Mutating an antibody Fv against a Hymenobacter KTSC domain-containing protein

The target is a KTSC domain-containing protein from Hymenobacter, possibly just one domain of it: MIGLRVAQQPRSPREPRLSRQVVDSQLVIKKVKRRPIRSTSLKAVGYEADTLALEIEYRNGRVVRYTGVSEAVYQALLTVPGKALFVEQVLEGSGYEREQVR

The starting Fv, numbered sequentially along each chain: VH: EVQLVESGPALVKPTQTLTLTCSFSGFSPPPFLTMDSWIRQPPGKALEWLALIADIDGRDYITYSSSLKTRLTISKDTSKSQVVLTMTNMDPVDTATYYCAREVYYRDSDNGAFDLWGRGTLVTVSS VL: QPVLTQPPSASGTPGQRVTISCSGSSSNFGDTDVSWYQQVPGTAPKLLIYGNNNRPSGVPDRFSGSKSATSASLAISGLQSEDEADYYCAALESLETGKMVFGGGTKLTVL

In silico complex, binder last:
């Protein structure tokens, strides 16, 4: 096999719940802003570098979040043809921690 | 200056597996995501796209021609700056010049274009 | 039916304008961009036009491209003898797959 290892695996569990005042300060930690992309099944994608979070919004309304995603992977998603196939091969195929958030 | 150089056998017998290598020739390594394709052209006939591979932060992104996908495998070794195409069960109709080409994306387009081509290598499948 | 259809041949005399068409059979053709390649016999193809109508550096401005929802055109003005070559269009099969397809090619003869 030729190629590099997957650069990062998601592995962090959620942090313990914080107090309401500290949580307010940290809960305003960046929401992932999504932008439209040209795809038959995907509607929008977004990335937050501080949390390494990538969100995919599907045209059926589902939103899936992947964590531990490098900015290089996000930029490649914006660049490659066949964006839904990229999600399948790279995002789903690489073992990132994922969560359907809508 | 970057050049693409195809290498592989000039003659293959029917049913054999063809292995082709595309190497960068020239000065500097690619500075960013590279997308490499294989394209073939039977003598006197049209260009046919075969496969694409990109290395995305150590992960492969691969697409294959629908009609040939069961016979094709493409891989990349970024440490050697090489792309390898394997095509199984060769037949005389697969006689063609095989090109490797770099696909580049421009800000003015939603899809890429092949801006750099190797010279091509003729593969003849004996009858 | 091919995804991209080109006339098999075209001709013109020096100084004339010639157009070569590329018709898309897919409903997705209007959503994709077209690139054009020149292939002088015995050589590798060379990129002429990307993104429907943009010329890379080094391509003469007498080459131009255009695109509609169902077809694309390559125009060559001020035709010259060295323009005698095969010309190919290429586009994505669909936005979903990332698979490229080429047209069947047009052999341009300069009379």
């Amino acid at each position: 096999m030729i190629g590099l290892r997957v650069a990062q695996q998601p592995r962090s569990p959620r942090e313990p719940r914080l107090s309401r005042q500290v949580v307010d300060s940290q809960l305003v930690i960046k929401k992932v802003k999504r932008r439209p992309i040209r795809s038959t099944s995907l509607k929008a994608v977004g990335y937050e570098a501080d949390t390494l979070a990538l969100e995919i919004e599907y045209r059926n309304g589902r939103v899936v979040r992947y964590t531990g995603v490098s900015e290089a992977v996000y930029q490649a998603l914006l660049t490659v043809p066949g964006k839904a196939l990229f999600v399948e091969q790279v995002l789903e195929g690489s073992g990132y921690e994922r969560e359907q958030v809508r | 200056e970057v050049q693409l150089v195809e290498s592989g056998p000039a003659l293959v017998k029917p049913t054999q597996t063809l292995t082709l290598t595309c190497s960068f020739s020239g000065f500097s390594p690619p500075p960013f995501l590279t997308m490499d394709s294989w394209i073939r052209q039977p003598p006197g006939k049209a260009l046919e796209w075969l496969a694409l591979i990109a290395d995305i932060d150590g992960r492969d992104y691969i697409t294959y021609s629908s009609s040939l996908k069961t016979r094709l495998t493409i891989s990349k070794d970024t440490s050697k700056s090489q792309v390898v195409l394997t095509m199984t069960n060769m037949d005389p109709v697969d006689t063609a010049t095989y090109y490797c080409a770099r696909e580049v994306y421009y800000r003015d387009s939603d899809n890429g274009a092949f801006d750099l081509w190797g010279r091509g290598t003729l593969v003849t499948v004996s009858s | 039916q091919p995804v991209l259809t080109q006339p098999p041949s075209a001709s013109g005399t020096p100084g004339q304008r010639v157009t070569i068409s590329c018709s898309g059979s897919s409903s997705n053709f209007g959503d994709t961009d077209v690139s054009w390649y020149q292939q002088v016999p015995g050589t590798a193809p060379k990129l002429l036009i990307y993104g429907n109508n943009n010329r890379p550096s080094g391509v003469p401005d007498r080459f131009s491209g255009s695109k509609s929802a169902t077809s694309a055109s390559l125009a060559i003005s001020g035709l010259q003898s060295e323009d005698e070559a095969d010309y190919y269009c290429a586009a994505l099969e669909s936005l979903e797959t990332g698979k490229m397809v080429f047209g069947g090619g047009t052999k341009l003869t300069v009379l």

All structures and outcomes here are model predictions, untested by experiment.

Problem 1. Heavy L33 in CDR-H1 rests against target A76 and T79. Heavy D57 in CDR-H2 hydrogen-bonds to target S70 and touches A72. Do heavy L33S and D57W cost anything in binding?

Solution. Yes, the predicted loss is large, and the starting design remains the baseline. No reliable pose emerges. Removing a nonpolar contact or replacing a small hydrogen-bond acceptor with a bulky ring could each be responsible.

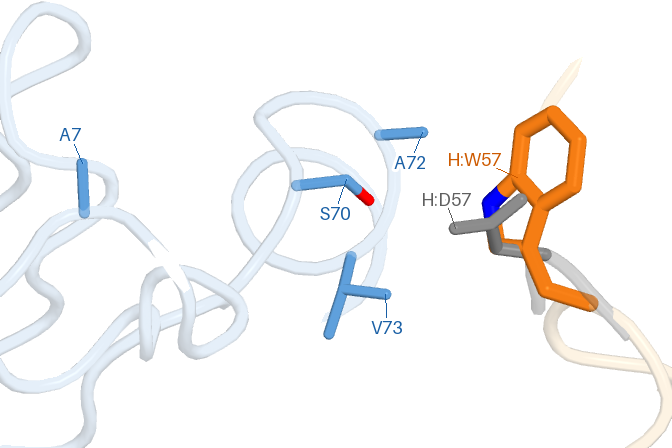
Heavy D57W near target S70, A72 and V73, with old side chains gray, new ones orange and target residues blue. Each close-up shows one of several predicted models, with close polar atoms joined by dashes; a bond that most other predictions lack is treated as absent in the text.

Problem 2. Heavy Y105 in CDR-H3 contacts target T79 and P81, while light T97 in CDR-L3 grazes target G82 and L85. Would heavy Y105W and light T97D be expected to raise or lower binding?

Solution. Raise it, most likely, so both enter the baseline. In a shifted pose, heavy W105 lies against target P81 and light D97 against target L85. The broader ring may suit this largely nonpolar patch, though neither mutation is tested alone.

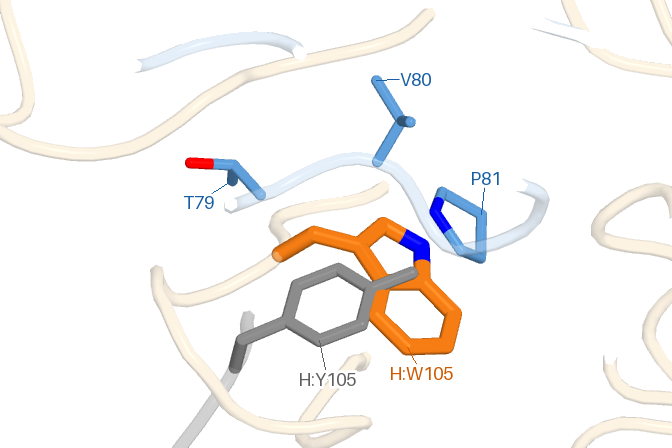
Heavy Y105W beside target T79, V80 and P81.

Problem 3. Heavy L33 now touches target T79 and V80, and heavy W105 touches target P81. How would heavy L33I and W105Y change the interaction?

Solution. They would weaken it, by prediction, and are dropped. The pose moves, with isoleucine meeting target R5 and A76, and tyrosine meeting target L4 and T79 through P81. The contacts do not explain the decline, but it fits a preference for tryptophan.

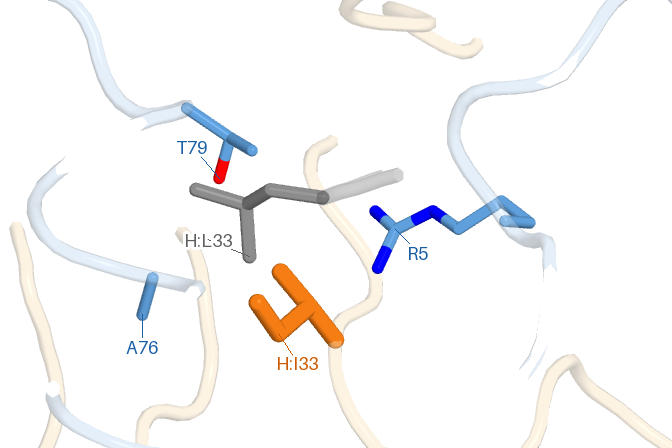
Heavy L33I near target R5, A76 and T79, with the old binder overlaid on the new pose.

Problem 4. Heavy Y106 in CDR-H3 brushes target T79. Light E96 in CDR-L3 hydrogen-bonds to target T40, S41 and the L85 backbone, and touches A84. Is there a binding cost to heavy Y106F and light E96D?

Solution. No, the model predicts a gain, and both are kept. Heavy F106 has no lasting contact. Light D96 retains those partners and adds a hydrogen bond to target S39. The shorter carboxylate probably fits this loop's hydroxyls and backbone amides more snugly.

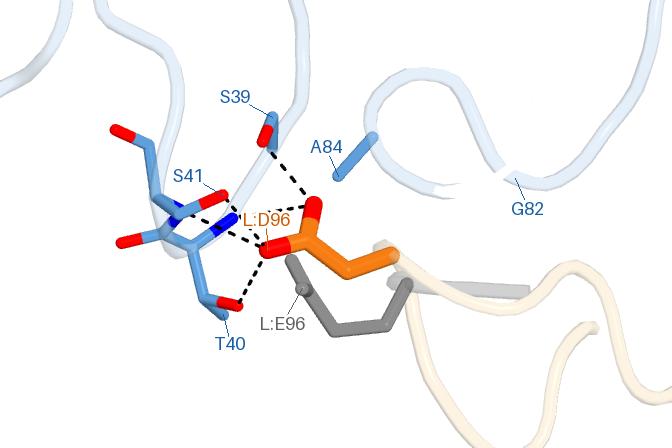
Light E96D beside target S39, T40, S41 and A84.

Problem 5. In CDR-L3, light L92 sits against target P81, and light L95 against target S39 and T40. Should light L92Y and L95V raise or lower binding?

Solution. Lower it, most likely, so the baseline stands. Tyrosine still touches target P81, while valine trades target T40 for R38. Light D96 loses hydrogen bonds to target S41 and L85, suggesting that changes nearby disturb its placement.

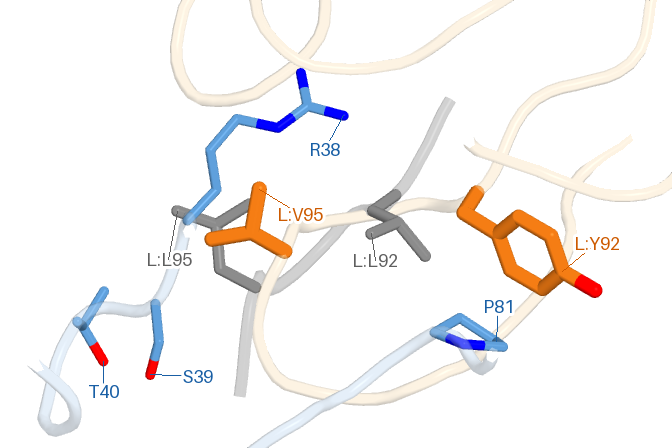
Light L95V and L92Y near target R38, S39, T40 and P81.

Problem 6. Light S94 in CDR-L3 has no stable target contact, and light L95 touches target S39 and T40. How would light S94N and L95P change the interaction?

Solution. They are predicted to strengthen it and join the baseline. Light N94 makes no steady contact either, but light P95 spans target R38 through T40 and accepts a backbone hydrogen bond from K83. Light D96 gains one with target A84, although heavy D110 loses its salt bridge to target R38. Proline may hold the loop in a fitting shape, but this step does not isolate it.

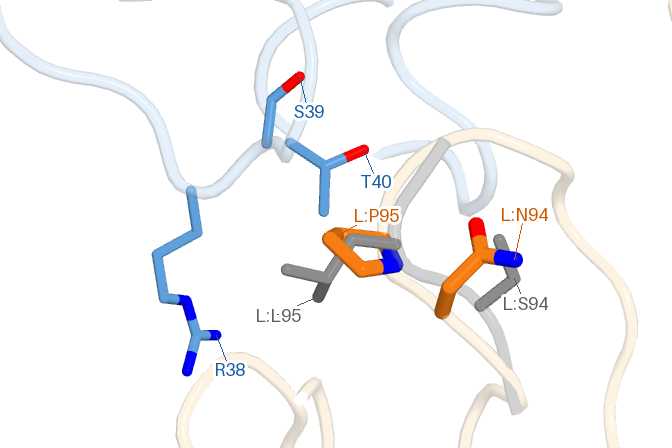
Light L95P and S94N near target R38, S39 and T40.

Problem 7. In CDR-H2, heavy I56 contacts target V73, A76, F86 and V90. Heavy Y61 contacts target V80, L85, F86, Q89 and V90 and hydrogen-bonds to the P81 and G82 backbone. Do heavy I56L and Y61T cost any binding?

Solution. Yes, a great deal in the model, and neither is kept. The pose shifts, leucine loses target V90, and threonine retains only target L85. Threonine is probably too short to cover the hydrophobic helix face or reach the backbone beyond.

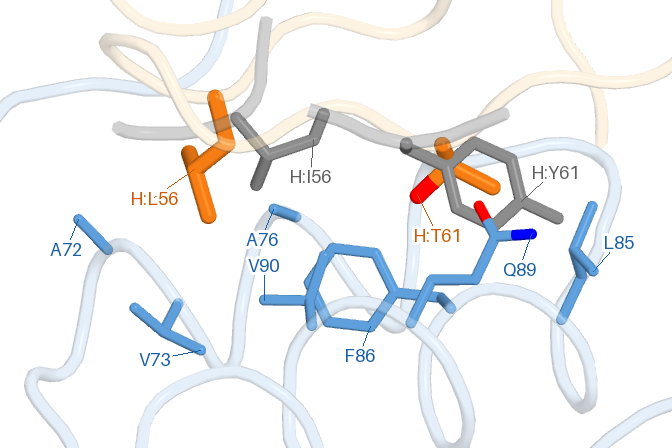
Heavy Y61T and I56L near target V73, A76, L85, F86, Q89 and V90.

Problem 8. Heavy D57 hydrogen-bonds to target S70 and touches V73. Light D96 hydrogen-bonds to target S39 through S41 and the A84 and L85 backbone. Would heavy D57G and light D96N be expected to raise or lower binding?

Solution. Lower it sharply, most likely, so both are discarded. The model finds no convincing pose. Glycine has no side chain to hydrogen-bond with, and asparagine swaps an acceptor for a donor and loses the charge, so either could matter.

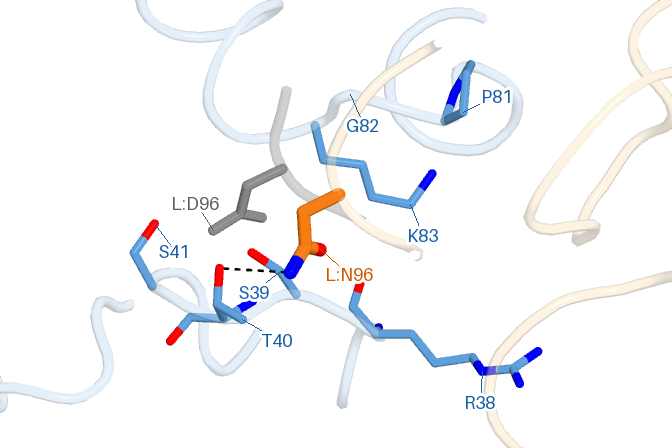
Light D96N near target S39, T40, S41 and K83.

Problem 9. Heavy P30 in CDR-H1 has no regular target contact, while light P95 lines target R38 through T40. How would heavy P30S and light P95I change the interaction?

Solution. They would likely weaken it, and the baseline holds. The pose shifts, serine makes no steady contact, and isoleucine loses target R38 and the K83 backbone bond. This fits a shaping role for light P95, though two prolines go at once.

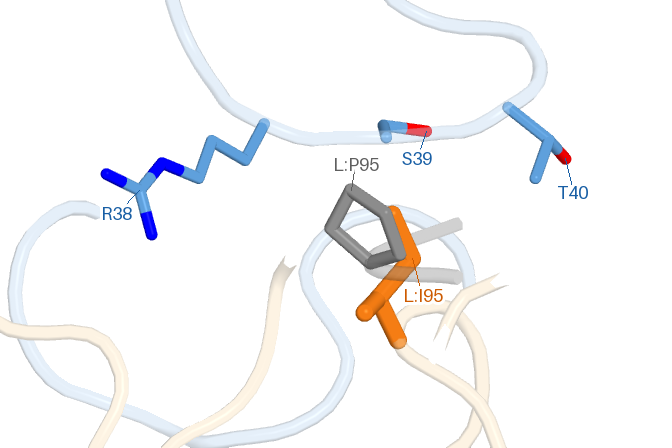
Light P95I beside target R38, S39 and T40.

Problem 10. Heavy R107 in CDR-H3 has no persistent target contact, and light D96 bonds to the target S39–S41 loop. Do heavy R107D and light D96F cost anything in binding?

Solution. Yes, the computed loss is large, and both are rejected. No dependable pose is found. Phenylalanine's ring cannot replace the carboxylate's hydrogen bonds, and the charge reversal may contribute too.

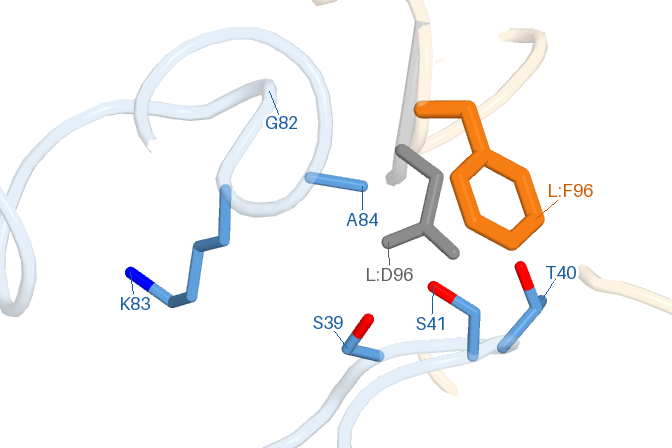
Light D96F near target S39, T40, S41 and A84.

Problem 11. Heavy F32 in CDR-H1 leans on target Q75, and light G98 in CDR-L3 skims target P81 and G82. Should heavy F32N and light G98A raise or lower binding?

Solution. Lower it greatly, the model suggests, so neither stays. Asparagine loses target Q75, alanine presses on target P81, and the binder shifts, breaking the bond between heavy D57 and target S70. There may be little room for an added methyl group.

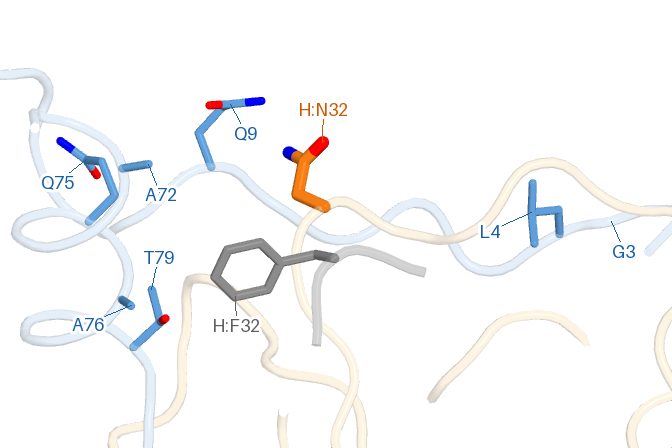
Heavy F32N near target A72, Q75, A76 and T79.

Problem 12. Light D31 in CDR-L1 only brushes target R38, while light D96 bonds to target S39 through S41, A84 and L85. How would light D31G and D96E change the interaction?

Solution. They are predicted to weaken it greatly and are set aside. Glycine makes no lasting contact. Glutamate keeps most hydrogen bonds but loses the one to target A84, and the pose shifts. Its extra length may displace the binder.

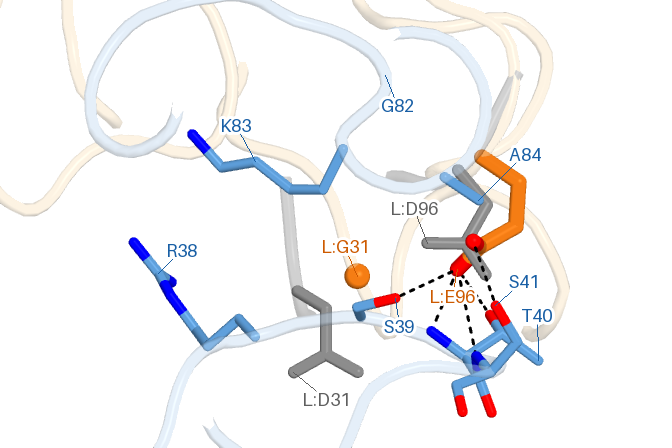
Light D96E and D31G near target R38, S39, T40, S41 and A84.

Problem 13. Heavy F32 touches target Q75, and light D96 nestles against target S39, T40 and A84. Do heavy F32L and light D96E carry a binding cost?

Solution. Yes, a large one by prediction, leaving the baseline unchanged. The pose moves, leucine loses target Q75, and glutamate loses its bonds to the target S41 and A84 backbone. Together with steps 4 and 12, this points to length mattering as well as charge.

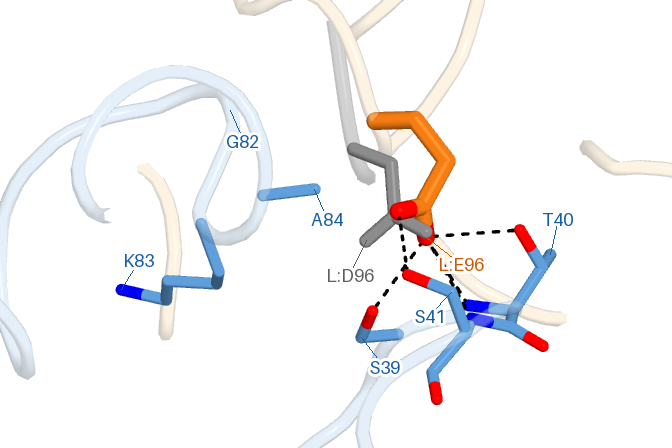
Light D96E beside target S39, T40, S41 and A84.

Problem 14. Heavy L52 in CDR-H2 just reaches target P81, which light L92 also contacts. Would heavy L52Y and light L92E be expected to raise or lower binding?

Solution. Lower it, most likely, so both are dropped. Tyrosine meets target P81, while glutamate leaves it for a salt bridge with target R38. The shifted binder loses contacts with target Q75, V80 and V90, which the new charge pair apparently cannot offset.

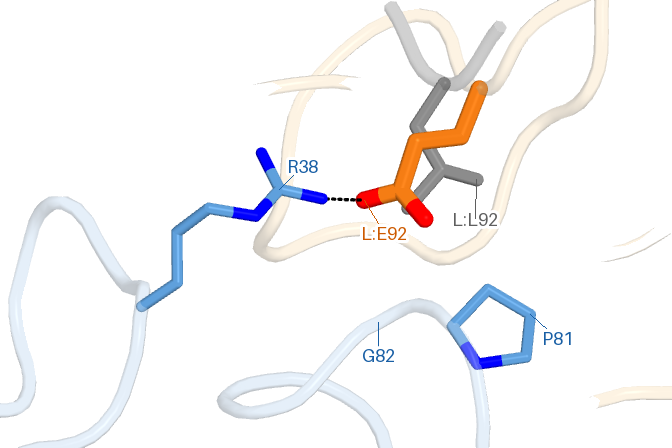
Light L92E near target R38, P81 and G82.

Problem 15. Heavy R107 has no stable target partner, and light L92 rests on target P81. How would heavy R107L and light L92K change the interaction?

Solution. They would weaken it considerably in the model and are not kept. Leucine reaches target L78 and T79, and lysine still touches P81, but the pose shifts and heavy Y61 loses target V90. A charge may be unwelcome beside the nonpolar proline.

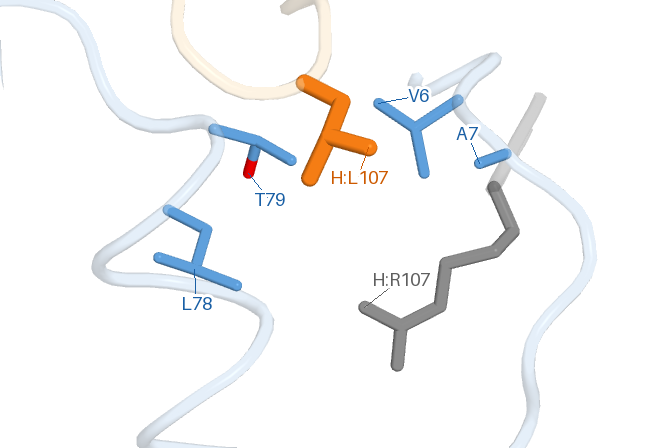
Heavy R107L near target L78 and T79, with the old binder overlaid on the new pose.

Problem 16. Heavy P30 lacks a steady target contact, and light G98 lightly touches target P81 and G82. Do heavy P30S and light G98A cost any binding?

Solution. Yes, a large loss is expected, and the baseline stands. Serine gains no partner, alanine meets target P81, and the shifted binder loses contacts with target V73, Q75 and V80. Crowding by alanine is plausible, though serine may also loosen CDR-H1.

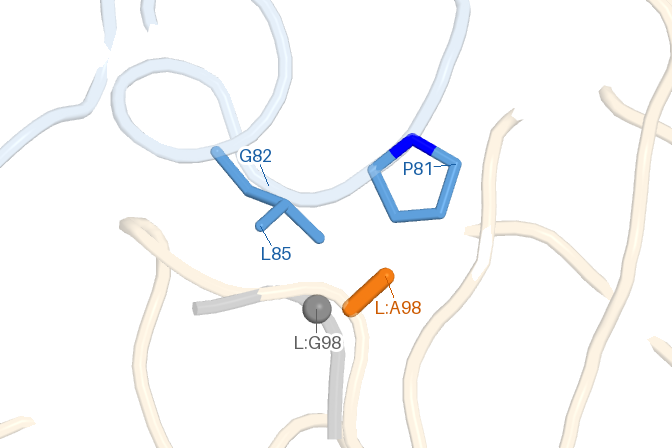
Light G98A beside target P81, G82 and L85.

Problem 17. Heavy F32 lies against target Q75, and light G98 sits close to target P81. Should heavy F32P and light G98A raise or lower binding?

Solution. Lower it, most likely, so neither is kept. Proline loses target Q75, alanine touches target P81, and the shift pulls heavy M35 off target V80 and P81. The contacts do not explain why the drop is smaller than in steps 11 and 16.

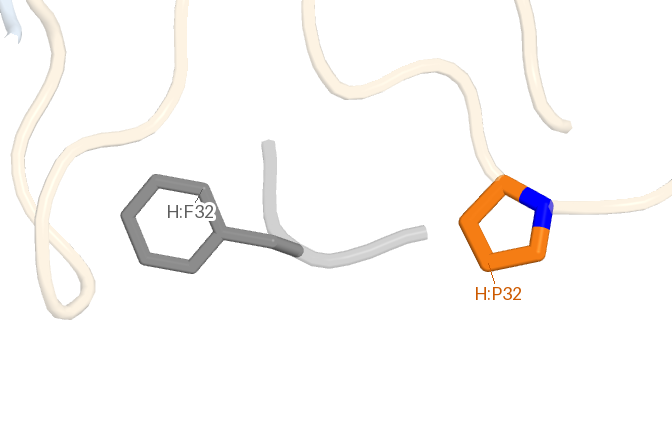
Heavy F32P, with the old binder overlaid on the new pose and no target residue close enough to draw.

The best design is the baseline from step 6, predicted to bind far better than the start. It carries heavy Y105W and Y106F and light S94N, L95P, E96D and T97D: VH: EVQLVESGPALVKPTQTLTLTCSFSGFSPPPFLTMDSWIRQPPGKALEWLALIADIDGRDYITYSSSLKTRLTISKDTSKSQVVLTMTNMDPVDTATYYCAREVWFRDSDNGAFDLWGRGTLVTVSS VL: QPVLTQPPSASGTPGQRVTISCSGSSSNFGDTDVSWYQQVPGTAPKLLIYGNNNRPSGVPDRFSGSKSATSASLAISGLQSEDEADYYCAALENPDDGKMVFGGGTKLTVL

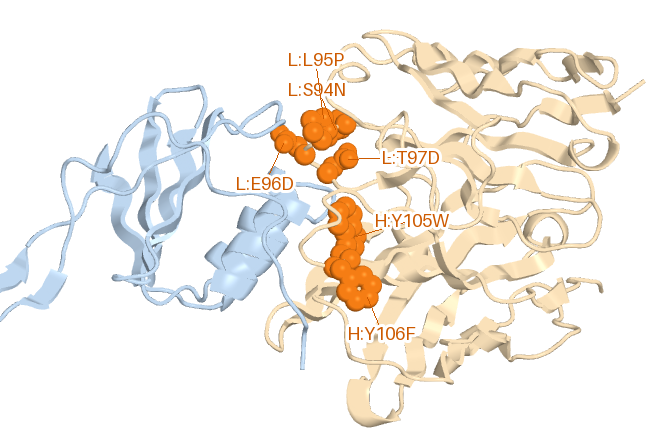
The final complex, with the target pale blue, the binder pale orange and side chains that differ from the start as orange spheres.

For this target, the predictions favor a short carboxylate at light 96, facing the target S39–S41 loop, with proline at light 95. They favor aromatic heavy Y61 and branched heavy I56 on the hydrophobic surface around target F86 and V90, and a small acceptor, heavy D57, at target S70. Around target Q75 through P81, they favor nonpolar heavy F32, L33, M35 and W105 and light L92, with glycine at light 98.

Since mutations come in pairs, these preferences are inferences. The predictions argue against lengthening or neutralizing light D96, shrinking heavy Y61, adding bulk or charge beside target P81, and giving up hydrophobic contacts for a salt bridge to target R38.